Scientist: The target is a CZB domain-containing protein from Sulfurimonas, possibly just one domain of it: MGIQNRLFTTLVKVDHILFKSNAYSTVLNEDASKEFPDHKHCRMGQWYLGIGQERFGNTTAFKKMDAPHATVHDSVAKNMVFVKEHSVLKADHPKIIVENFKKMEDASMELFKDLDRMIKEYDETR

The starting antibody Fv, numbered sequentially along each chain, is: VH: QVQLVQSGAEVKKPGASVKVSCKAFGYISTNSDIHWVRQAPGQGLEWVGWILIDSGRTNYAQKFQGRVTMTRDTSISTAYMELSRLRSDDTAVYYCARNRSGYIFEIIWGQGTMVTVSS VL: DIQMTQSPSSVSASVGDRVTIACRASESVNSRLNWYQQRPGKAPQLLIYAADNLRSGVPSRFSGSGSGTDFTLTINSLQPEDFATYYCQQKHDDPYTFGGGTKLEIK

Modelled complex:
């Protein structure tokens, strides 16, 4: 029980580390062919709408994590607009791209903290 | 380009049910959501609910819980909204809207379906 | 539910005017706020997503700003084709509520 919850949160964190790495690589390579799902359609998103809600839905941290999770995906989607328009290096776009990646990273830290808090809250009520 | 085409106008009596269809033409990703939004004559927009195309999972506004059912048939690229126990204040244009995967902020709207509930 | 309060409910303006429409959320929606234009008899169309990002093909005279609870849509140099009703919608939390709309009439 406890180890399965810890393994799952680690898996979700690794998923999002890979998501971010792919986003940076896509912008650096200007790879307009890449697609990034919204937060409802990644593995964590499917869990959140399904069994995660059933198991952890009463924890405060579970309720709070959706916003930073969405922000991670939204920040990448905003940068993908510049990639798909072939405009990464135009005008003030490099500055905006860096700002969006900063927002992505801040949200990622908050998401990871919320995942840890969720497990702690759940364990405290067992 | 993706285009959403909805079924035709309906006239219903109070207590009846209506089922509105929303067919997508063009490429359809299973990573899409379909939202339903209604607009009573002369009024604003009201969110009814969504269905996730990949899982069939739904979420409805509390006002419609127990009266609305959203489904989809991925084999014919069609989503449905059924509203039961119709009342006169359900008279509205019902829109479907779809977010495209990979363009998570890009939203495509159907043309709307007028549902009139009158005795 | 997050209440979206939109103001004004209507405005009359002349071609060339600058028009600003406000949208306030009852709690923070971060930047997950969309703006739509709806012409009479037509479906709504997305103008601005995530508070301040113009949809491709939307004229640059449209702009959005804000975060948290207070958002604005601005139209610089109003054109005859801008006659429509404008709605905000929060996409932060279910139900994804809309503002009450602002009807823009061209004098």

Colleague: All the structures and binding outcomes here are computational predictions, and none has been measured.

Scientist: What does S101K/F105H in CDR-H3 of VH do?

Colleague: It makes a far poorer predicted binder, so the starting design remains the template. There, VH Ser101 has no consistent contact and VH Phe105 rests against target Ala77. The variant cannot be placed reliably, so its contacts are unknown. A long, charged lysine may fit badly, or histidine may be too polar, but the two effects can't be separated.

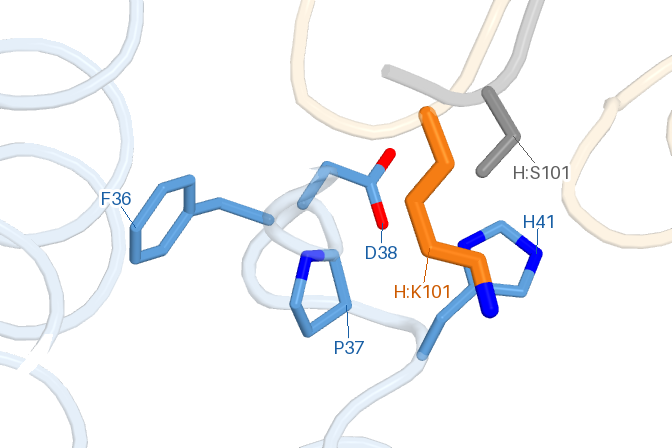
VH S101K with target Phe36, Pro37, Asp38 and His41, showing the old side chain in gray, the new one in orange and target residues in blue. These views use one predicted model apiece and draw its polar contacts as dashes; some don't hold up in repeat predictions, and the text doesn't count them.

Scientist: And VH F105Y on its own?

Colleague: That ranks worse and is dropped. Tyrosine adds only a hydroxyl to the ring that meets target Ala77. That group may lack room or a hydrogen-bond partner, but there is no dependable model of the complex to check this against.

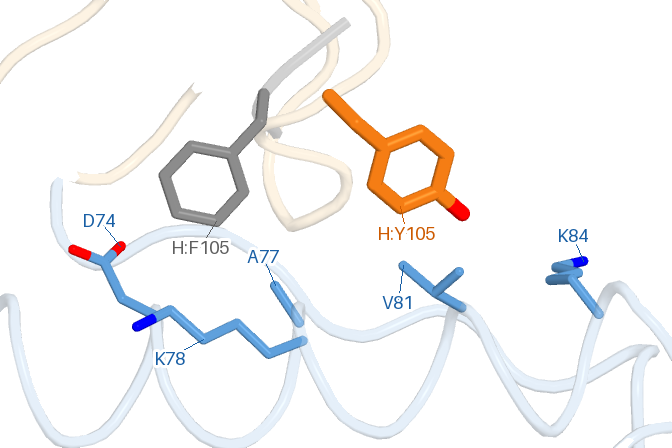
VH F105Y with target Asp74, Ala77, Lys78, Val81 and Lys84.

Scientist: What about VH D54E in CDR-H2 with VL D94L in CDR-L3?

Colleague: The pair is predicted to bind more weakly, and the template stays. VH Asp54 only grazes target His41 and Gln46, while VL Asp94 has no regular partner. One mutation lengthens an acid and the other swaps an acid for a hydrophobic group. The variant's placement is uncertain, and those sparse contacts don't explain the loss.

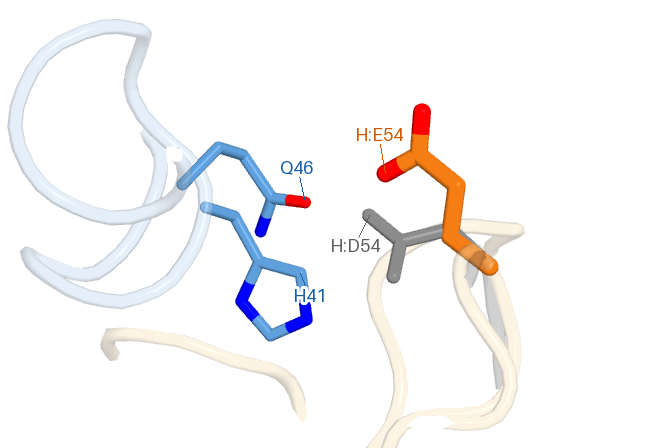
VH D54E, overlaid on the template's pose, with target His41 and Gln46.

Scientist: How does VL S31D in CDR-L1 fare?

Colleague: It is a far better predicted binder and becomes the template. The serine has no lasting contact, whereas VL Asp31 forms a salt bridge with Lys78 on a target helix. Elsewhere, VH Ser101 gains a hydrogen bond to target Glu35 and VH Phe105 meets target Lys78, though VL His92 leaves target Ala67. The likely lesson is that an idle position can become useful when given a charge opposite to that of a nearby target residue.

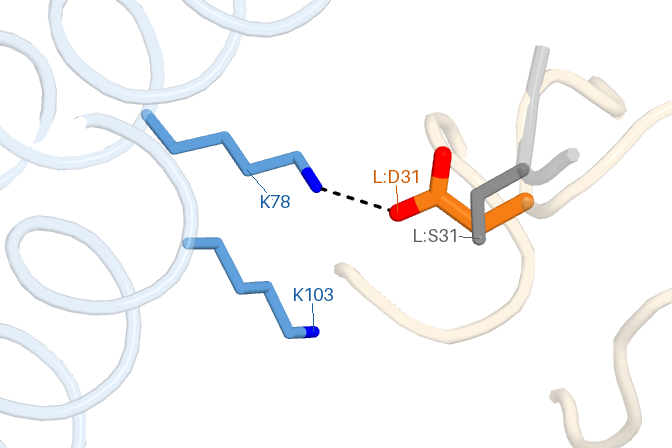
VL S31D with target Lys78 and Lys103.

Scientist: What happens with VH L52D in CDR-H2?

Colleague: It ranks far worse, so leucine stays. VH Leu52 lies against Lys40 and His41 in a target loop, while aspartate only brushes target His41 and Gln46. VH Trp50 also loses target Leu49, although VH Tyr27 picks up target Glu35. No salt bridge to target Lys40 appears, which suggests this spot needs nonpolar bulk more than an opposite charge.

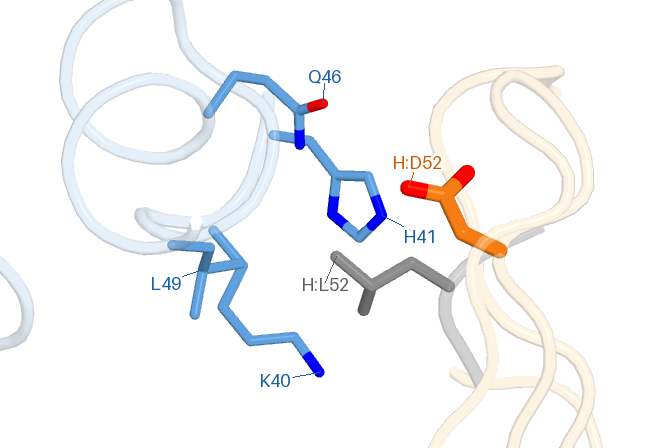
VH L52D with target Lys40, His41, Gln46 and Leu49.

Scientist: Suppose VH D54N is combined with VL R32Y in CDR-L1?

Colleague: Predicted binding is much weaker, and neither is kept. In this template VL Arg32 only skims the target helix. Tyrosine settles against target Ala70 and Asp74 and hydrogen-bonds to the side chain and backbone of target Thr71. However, VH Asn54 is looser against target His41 than the aspartate. VH Ser101 also loses its bond to target Glu35, VH Ile104 leaves target Asp38, and VH Phe105 leaves target Ala77. The local gains may come at the expense of CDR-H3, though either mutation could be responsible.

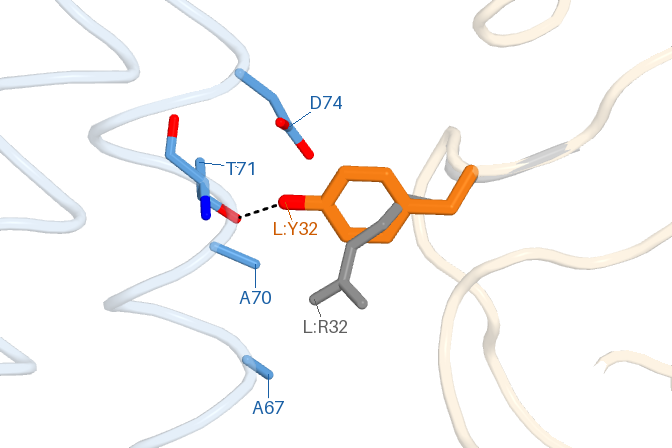
VL R32Y with target Ala67, Ala70, Thr71 and Asp74.

Scientist: And VH R57L/F105E, spanning CDR-H2 and CDR-H3?

Colleague: This variant is predicted to bind more tightly and is the new template. VH Leu57 keeps the arginine's packing against target Leu49 but gives up the hydrogen bond to its backbone. VH Glu105 touches target Val81, where the phenylalanine covered target Asp74, Ala77 and Lys78. VH Ser101 trades its bond to target Glu35 for bonds to the side chain and backbone of target Asp38, plus contact with target His41, while VH Ile104 leaves that aspartate.

Leucine plausibly suits its nonpolar partner, and the rearranged loop contacts may help. But VH Glu105 also sits near target Glu85, a potential repulsion, and neither mutation can take the credit alone.

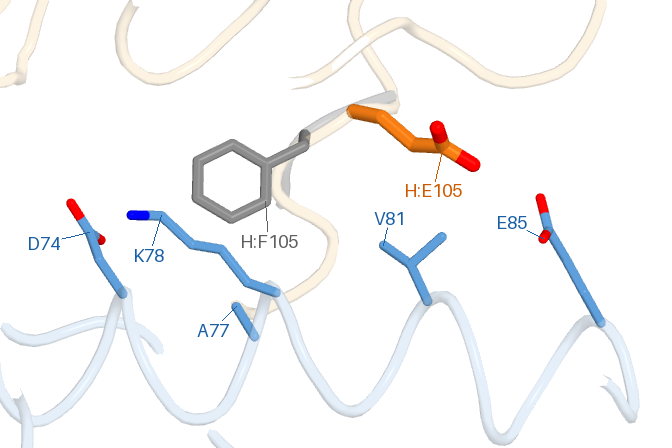
VH F105E with target Asp74, Ala77, Lys78, Val81 and Glu85.

Scientist: What does VH G56S/I104L give?

Colleague: It ranks about the same, so the template is unchanged. VH position 56 in CDR-H2 has no stable contact as glycine or serine, and VH Leu104 covers target Asp74, Ala77 and Lys78 just as isoleucine does. VH Glu105 moves away from both target Val81 and Glu85, and VL Ser56 loses a hydrogen bond to target Glu85. Lost contacts and relieved repulsion may roughly cancel.

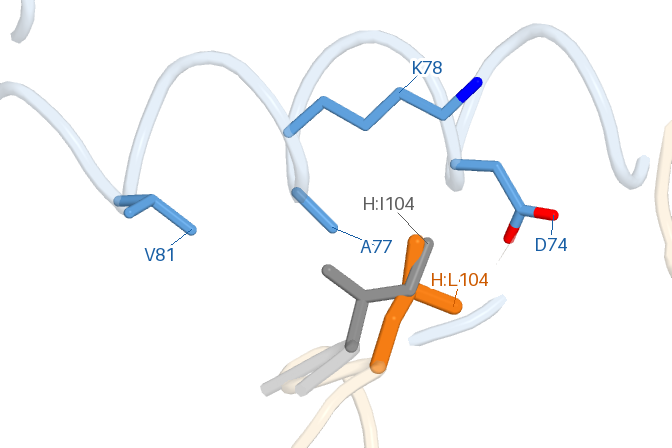
VH I104L with target Asp74, Ala77, Lys78 and Val81.

Scientist: And VH I104L by itself?

Colleague: Predicted binding is essentially unchanged, and isoleucine stays. Leucine meets the same helical patch, so either isomer appears to serve. The hydrogen bonds from VH Tyr103 to target Glu35 and from VL Ser56 to target Glu85 disappear, as does the contact of VH Glu105 with target Val81, without evident net cost.

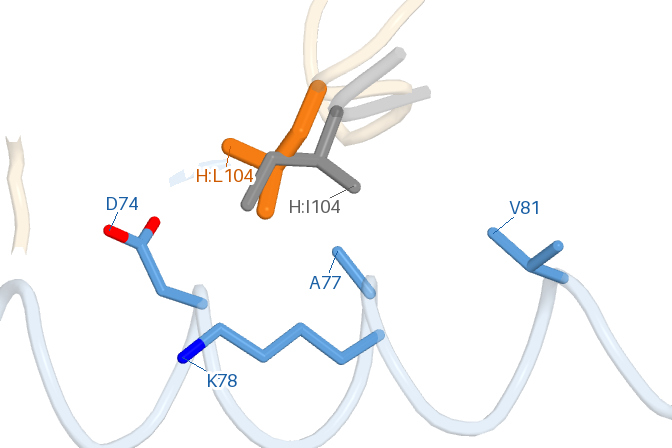
VH I104L alone, with target Asp74, Ala77, Lys78 and Val81.

Scientist: How about VH I28T in CDR-H1?

Colleague: It is a comparable predicted binder and isn't adopted. Neither residue steadily engages the target, which probably explains why a smaller, more polar side chain is tolerated.

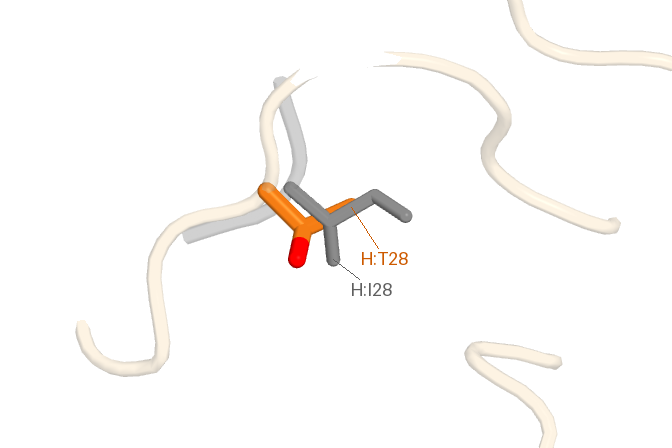
VH I28T, with no target residue near enough to draw.

Scientist: What comes of VH N99Q in CDR-H3?

Colleague: The ranking hardly moves, so asparagine stays. Glutamine extends the same amide by one carbon, but neither version finds a consistent partner on the target.

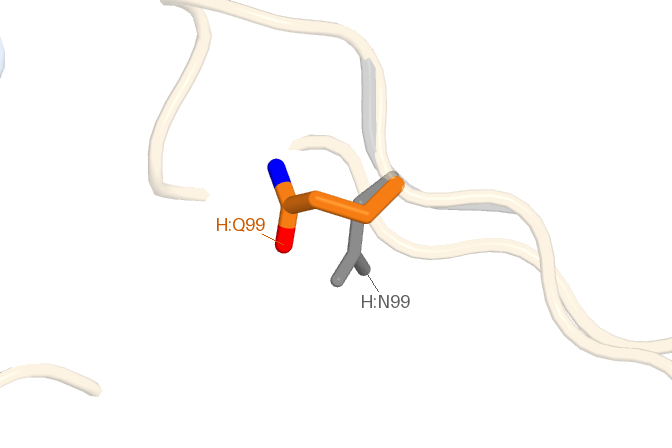
VH N99Q, with no target residue within drawing range.

Scientist: And VH Y103T/I104K, in the same loop?

Colleague: That is a much poorer predicted binder and is discarded. In the template, VH Tyr103 hydrogen-bonds to target Glu35 and lies against both it and target Lys84, while VH Ile104 covers target Asp74, Ala77 and Lys78. The variant has no trustworthy bound arrangement. Threonine presumably lacks the ring's reach, and lysine may be unwelcome beside target Lys78, but their separate effects are unknown.

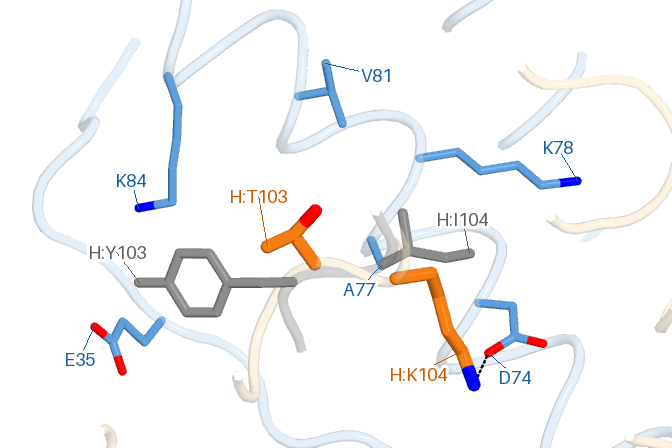
VH Y103T/I104K with target Glu35, Asp74, Ala77, Lys78, Val81 and Lys84.

Scientist: Where does VH G102Y/E105S land?

Colleague: It ranks far worse, leaving the template in place. VH Gly102 lightly touches target Phe36, Pro37, Asp38 and Ala77, whereas tyrosine presses against target Glu35, Phe36 and Lys84. Meanwhile VH Tyr103 loses its hold on target Glu35, and VH Ser101 exchanges its bond to the target Asp38 side chain for simple packing. VH Ser105 lacks the glutamate's contact with target Val81. The new ring may displace its neighbours, although the serine could contribute too.

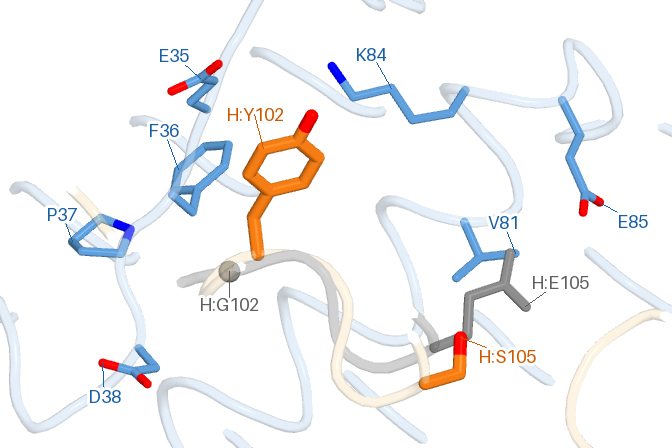
VH G102Y/E105S with target Glu35, Phe36, Pro37, Asp38, Val81, Lys84 and Glu85.

Scientist: What about VL K91Y in CDR-L3?

Colleague: It is predicted to bind far more weakly, so lysine stays. Neither residue has a persistent target contact, so the contacts don't explain this. An indirect effect on loop shape or VH and VL pairing is possible.

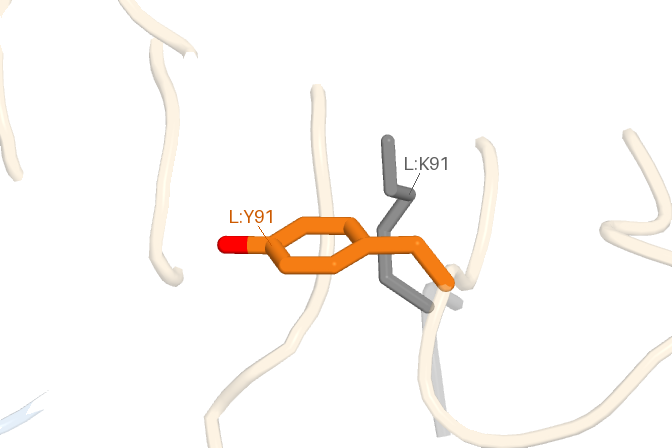
VL K91Y, with no target residue close enough to show.

Scientist: Which design comes out best overall?

Colleague: The one carrying VL S31D and VH R57L/F105E. It is a far better predicted binder than the start, and its interface is modelled with confidence. Its sequence is: VH: QVQLVQSGAEVKKPGASVKVSCKAFGYISTNSDIHWVRQAPGQGLEWVGWILIDSGLTNYAQKFQGRVTMTRDTSISTAYMELSRLRSDDTAVYYCARNRSGYIEEIIWGQGTMVTVSS VL: DIQMTQSPSSVSASVGDRVTIACRASESVNDRLNWYQQRPGKAPQLLIYAADNLRSGVPSRFSGSGSGTDFTLTINSLQPEDFATYYCQQKHDDPYTFGGGTKLEIK

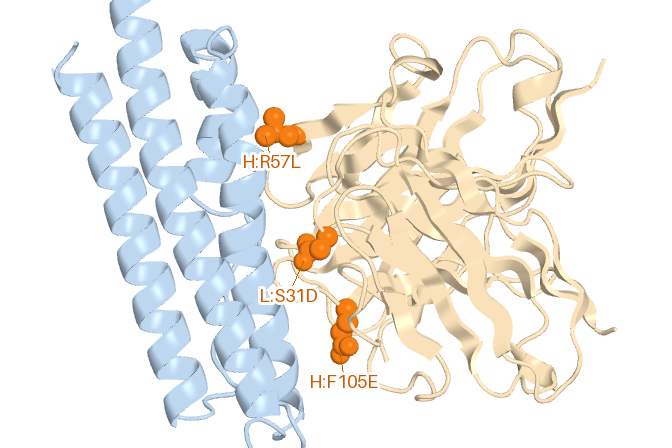
The whole final complex, with the target in pale blue, the binder in pale orange and the side chains that differ from the start as orange spheres.

Scientist: So what does this target want from a binder?

Colleague: The predictions favor complementary charges along its helices. The clearest case is an acid at VL 31 facing target Lys78. In the final model, VL Arg32 also pairs with target Asp74, and VL Asp93 with target Lys63.

CDR-H3 spans helix and loop. The models favor a branched hydrophobic residue at VH 104 against target Asp74, Ala77 and Lys78, and tyrosine at VH 103 reaching target Glu35 and Lys84. VH Arg100 forms a salt bridge with that glutamate, and the small, polar VH Ser101 hydrogen-bonds to target Asp38 and His41. Around target Lys40, His41 and Leu49, the preference is for nonpolar bulk from VH Trp50, Leu52 and Leu57, with VL Tyr96 hydrogen-bonding to the lysine. VH Leu57 and Glu105 are supported only as a pair.

The predictions argue against aspartate at VH 52 and tyrosine at VH 105 or VL 91. Less certainly, since these come with other mutations, they disfavor lysine at VH 101 or 104, threonine at VH 103, and tyrosine at VH 102 or VL 32. New local contacts appear to be worth little when CDR-H3 loses its hold in exchange.